# Editing a minibinder against a Listeria tRNA methyltransferase

An isoleucine in one of the target's loops lies against the third and fourth helices of a 67-residue minibinder, while the binder's tail runs along neighbouring loops. The target is the putative tRNA (cytidine(34)-2'-O)-methyltransferase of Listeria innocua serovar 6a.

Target sequence: MPNHIVLYQPEIPANTGNISRTCAGTDTYLHLIRPLGFSTDDKMLKRAGLDYWDNVKLSYYDSLDEFFEKNAGGEFYYITKFGRHVYSDVDYSDPNKNYFFVFGKETTGLPDELLQANEENCLRIPMTDHIRSLNLSNTAAVLAYEALRQQSFGALLQEPNYDRKIFKD

Starting binder: FNPMSPRLKAFYRRHPDFVRRMEAAAEARDDDAIAATMASMNPELPDDPELSEVQEDLIDYVGLDGY

All structures and binding outcomes here are computed predictions, not measurements. Each candidate carries edits to the baseline, the best binder so far, and is compared with it.

## The fourth helix and its surroundings

Binder N2 rests against target R132, and binder Q55 against that isoleucine, target I12. How would you sum up the effect of N2->E with Q55->H?

Predicted binding is greatly reduced, and the baseline stays. E2 forms a salt bridge with target R132 while binder D60 loses its own, suggesting that the acids compete. H55 still meets target I12, and neither edit can be blamed alone.

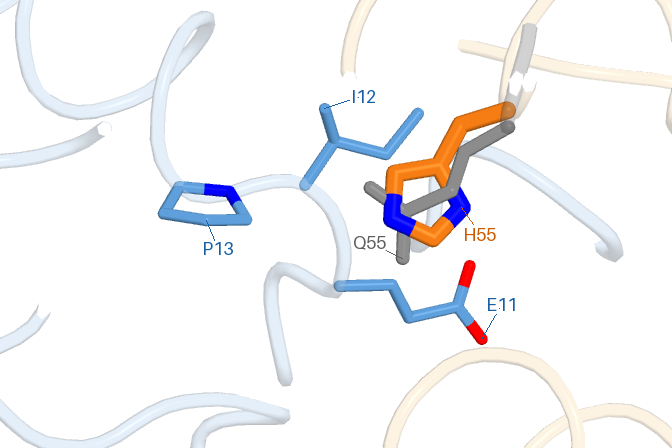
Q55->H beside target E11, I12 and P13, with the old side chain gray, the new one orange and target residues blue. Only one of the repeated predictions is pictured each time, with dashes for its possible hydrogen bonds; a bond that most other predictions lack is treated as absent in the text.

In the binder's tail, L64 leans on target T107. Does L64->S enhance binding?

No, predicted binding is about the same, so leucine stays. Serine keeps the contact and adds a hydrogen bond to the backbone of target T107, which may make up for the lost nonpolar surface.

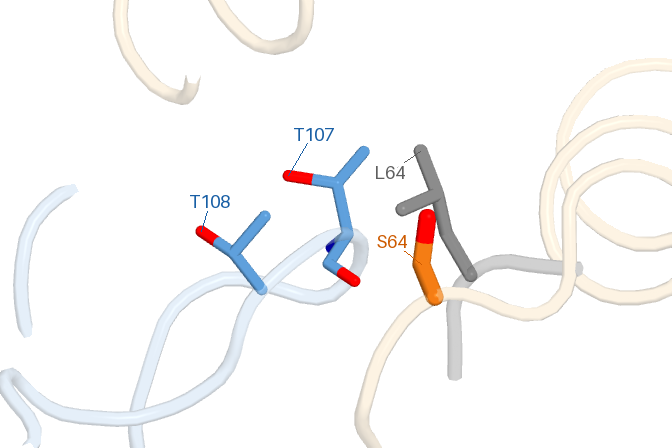
L64->S beside target T107 and T108.

Binder F18, in the second helix, has no steady target contact, while S52, in the fourth, hydrogen-bonds to the backbone of target A14. Would you keep F18->L with S52->A?

Keep them; predicted binding improves slightly, and this becomes the baseline. A52 only grazes target I12 and A14, and L18 stays out of contact. The serine's hydrogen bond seems dispensable. Binder G66 gains a backbone hydrogen bond with target G109, but which edit helps is unclear.

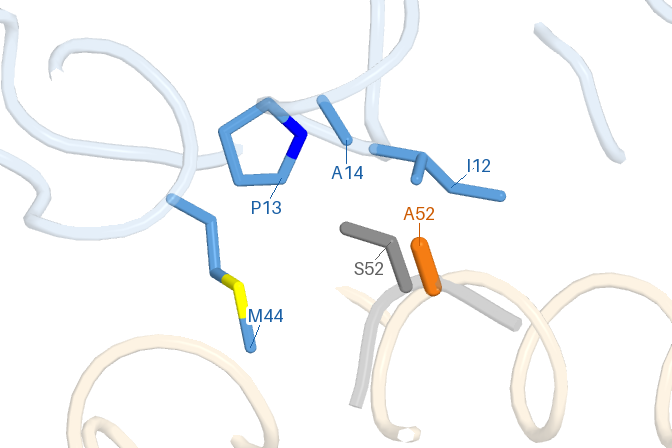
S52->A near target I12, P13, A14 and M44.

Binder A39, in the third helix, sits against target G37, and binder D60 forms a salt bridge with target R132. What consequence do A39->K and D60->E have?

Modelled binding becomes weaker, and both are dropped. The new residues keep their partners, but binder N2, D31 and N42 lose packing contacts. The longer side chains may shift how the binder sits.

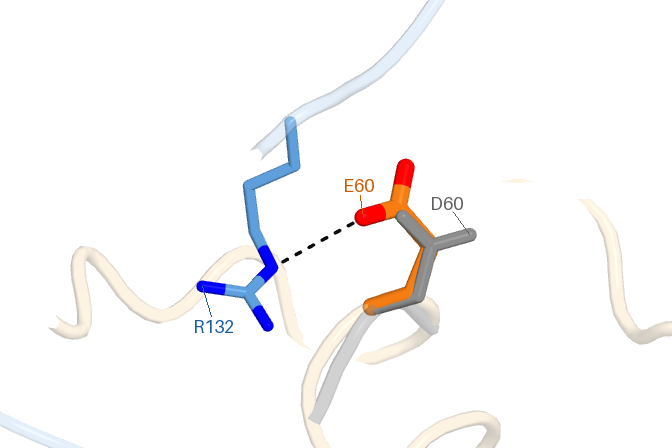
D60->E beside target R132.

Binder A39 touches target G37, while D65 in the tail lies against target K81 and F82, pairing with the lysine's charge. After A39->K and D65->N, how well does this binder bind?

Less well, by prediction, so the baseline stands. K39 still meets target G37. N65 hydrogen-bonds with target K81, T107 and S133 but cannot form the salt bridge. The lost charge may matter, though lysine at binder position 39 is also common to this setback and the previous one.

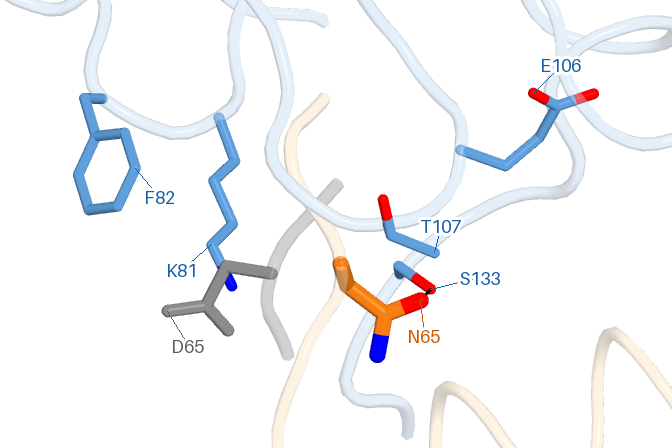
D65->N among target K81, F82, E106, T107 and S133.

Binder Q55 contacts target I12, and binder D60 pairs with target R132. What is the net effect of Q55->L with D60->E?

Computed binding is sharply reduced, and neither is kept. Both contacts persist, and leucine would ordinarily suit an isoleucine neighbour, so the contacts do not explain so large a fall. The shared setback with Q55->H hints that glutamine's shape or polarity matters.

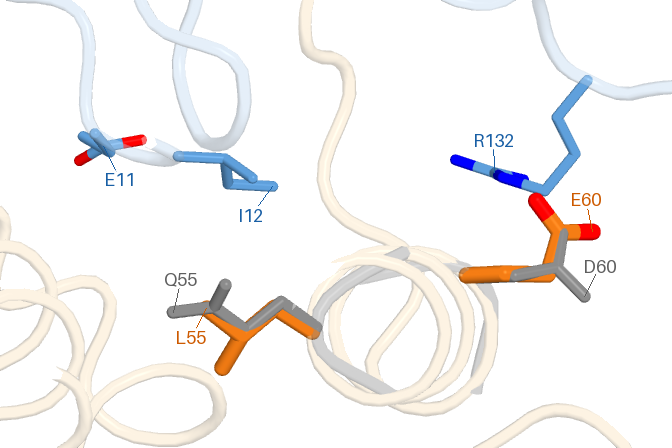
D60->E and Q55->L with target E11, I12 and R132.

## The rim and the binder's loops

Binder P43, in the third helix, makes no lasting contact with the target. Does P43->R enhance binding?

Yes, it enhances predicted binding and joins the baseline. Arginine makes no lasting contact either, although binder M38 regains its contact with target I12. The benefit may be indirect: proline lacks the backbone hydrogen used in helical bonding, so replacing it could steady this helix.

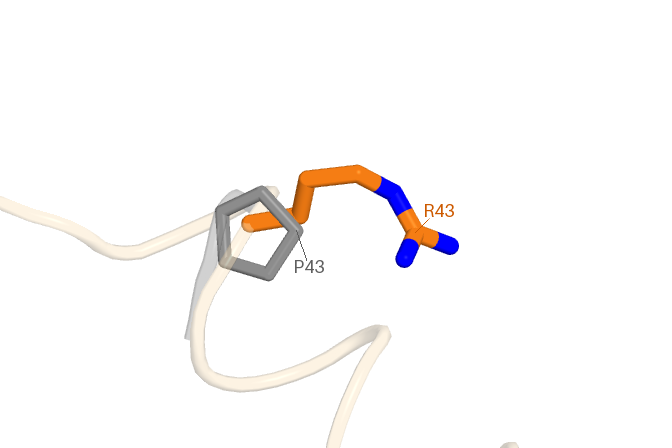
P43->R, with no target residue close enough to be drawn.

Binder N2 lies against target R132, and binder P46, in a loop, only brushes target K43 and M44. Would you keep N2->G with P46->G?

Keep them; modelled binding improves a little, giving a new baseline. G2 lets go of the target, and G46 remains marginal. Target R132 now hydrogen-bonds to the backbone of binder L64 and forms a salt bridge with binder D65. Removing the asparagine may free that arginine for the tail, though neither edit is tested alone.

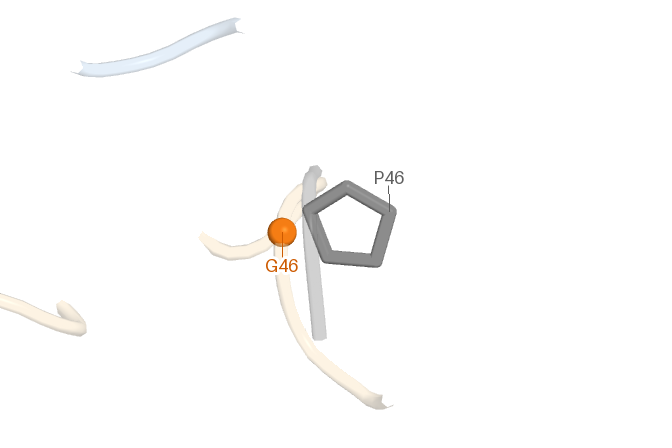
P46->G, with no target residue near enough to show.

Binder D48 skims target M44, while binder L64 rests on target T107 and bonds through its backbone to target R132. What do D48->M and L64->W do to binding?

It is predicted to weaken, so both are discarded. The new residues keep the same contacts, but binder D31 leaves target T108 and binder D65 loses its salt bridge to target R132. Tryptophan's bulk may displace the tail, or the loop may miss its aspartate.

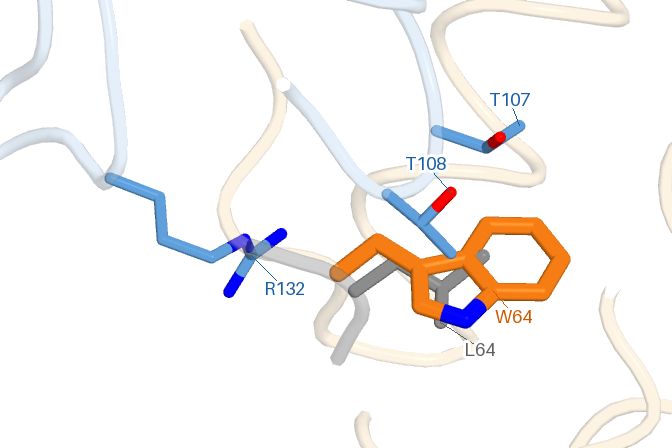
L64->W beside target T107, T108 and R132.

Binder G63 scarcely reaches target R132. After G63->W, how well does this binder bind?

It is expected to bind about as well as before, and glycine stays. Tryptophan lies against target R132, but binder D65 loses its salt bridges to target K81 and R132. The added packing and lost charge pairing may cancel.

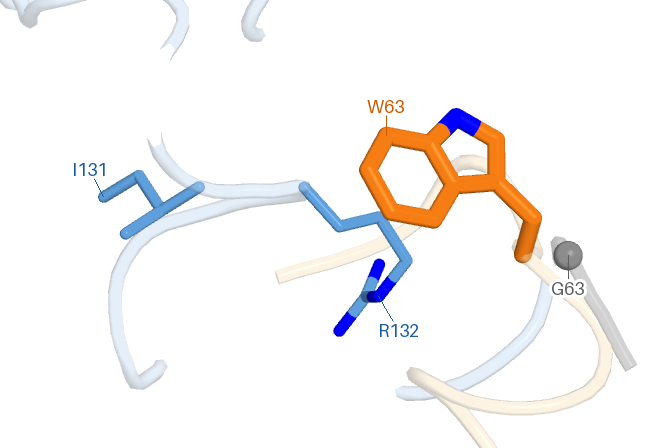
G63->W beside target I131 and R132.

## Around target I12 and the neighbouring loops

Binder M38 nestles against target E11, I12 and T107, and binder Q55 also meets target I12. How would you summarise the effect of M38->H with Q55->Y?

Predicted binding is far poorer, and the baseline holds. This candidate cannot be placed reliably on the target, so its contacts are unknown. Rigid rings may fit badly where flexible side chains surround the isoleucine.

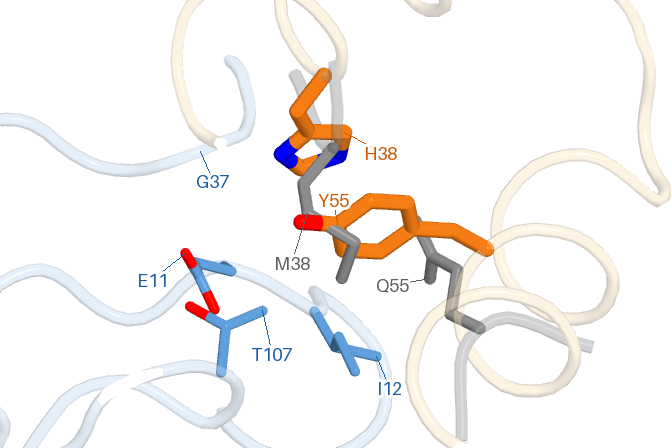
M38->H and Q55->Y with target E11, I12, G37 and T107.

Binder E56 touches target I12 and hydrogen-bonds to target N15 and N135. Does E56->W enhance binding?

No, it reduces computed binding and is dropped. Tryptophan loses those contacts and only grazes target S133. A carboxylate can accept hydrogen bonds from both asparagine amides, which an indole cannot do, and that probably explains the loss.

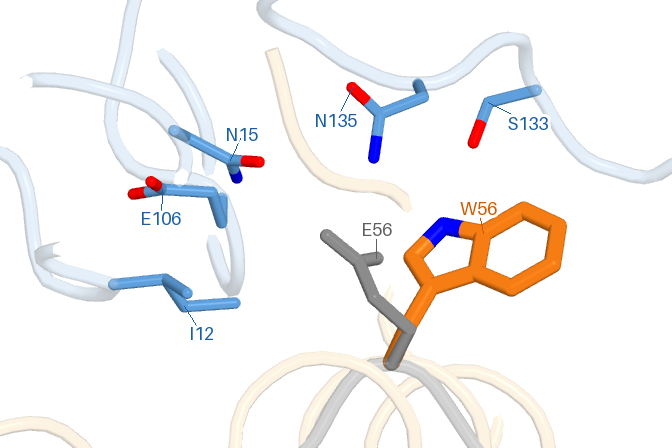
E56->W among target I12, N15, E106, S133 and N135.

Binder G46 has only glancing contact with target K43 and M44. Would you keep G46->A or drop it?

Either way; predicted binding hardly shifts, and the baseline retains glycine. Alanine is just as peripheral, suggesting that this position contributes little directly.

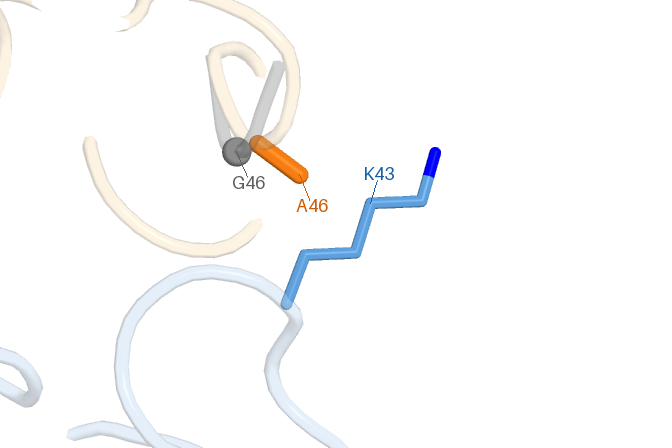
G46->A near target K43.

Binder M38 spans target E11, I12 and T107. What consequence does M38->S have on its own?

Modelled binding becomes much weaker, so methionine stays. Serine hardly reaches target E11, and binder D31, A39 and D47 lose contacts too. Methionine's long, flexible, nonpolar side chain probably fills the space between the target's loops and helps seat the whole helix.

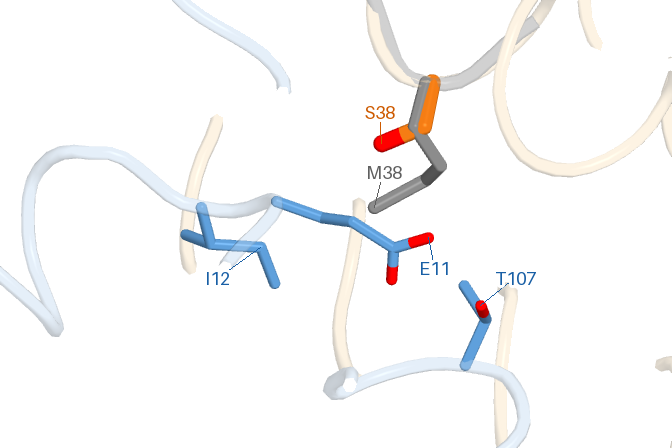
M38->S with target E11, I12 and T107.

Binder A39 touches target G37. The binder's terminal Y67 lies among target G104, N135, L136 and T139 and hydrogen-bonds to the backbones of target K105 and L134. After A39->L and Y67->L, how well does this binder bind?

About as well as before, by prediction, and the baseline is unchanged. L39 still meets target G37, while L67 keeps only target L136. Either the tyrosine's contacts matter less than they appear to, or L39 and new backbone bonds from binder D60 and D65 compensate.

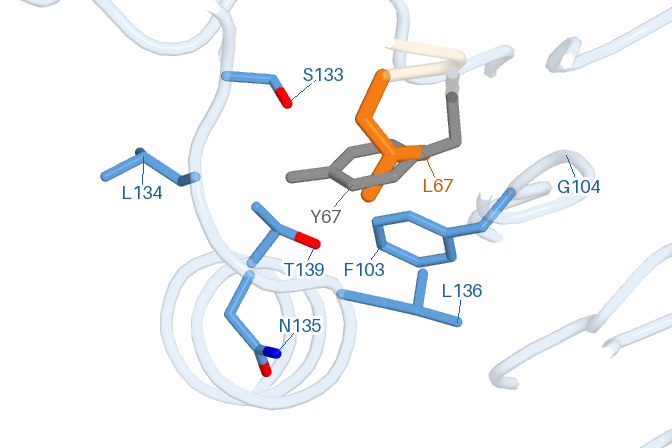
Y67->L among target F103, G104, S133, L134, N135, L136 and T139.

## The interface as a whole

The best design carries N2->G, F18->L, P43->R, P46->G and S52->A, and is predicted to bind far better than the starting binder, with a confidently modelled interface.

Final binder: FGPMSPRLKAFYRRHPDLVRRMEAAAEARDDDAIAATMASMNRELGDDPELAEVQEDLIDYVGLDGY

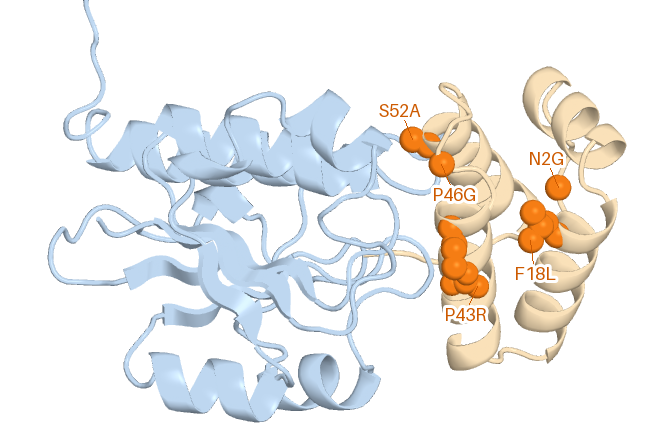
The final complex, with the target pale blue, the binder pale orange and side chains that differ from the start as orange spheres.

What does this target want from a binder?

The predictions favor preserving the cluster around target I12: a long, flexible, nonpolar side chain like the binder's M38, and a hydrogen-bond acceptor like its E56 facing target N15 and N135. They also favor binder Q55, although it is only ever replaced alongside another edit. Binder N42, bonded to the backbones of target E11 and G37, and binder I34 and I59, against target T107, support the modelled interface but are untested.

In the best model, acidic binder D60 faces target R132, and binder D65 pairs with target K81 and R132, though one candidate loses the D65 bridges without net cost. Serine is tolerated at binder position 64, as are leucines at 39 and 67 together.

The predicted gains come from edits outside the central cluster, most clearly replacing the binder's helical P43 with arginine. The predictions disfavor serine at binder position 38 and tryptophan at 56. Less certainly, since these come from paired edits, they also disfavor replacing Q55, lysine at 39, glutamate at 60, asparagine at 65 and tryptophan at 64.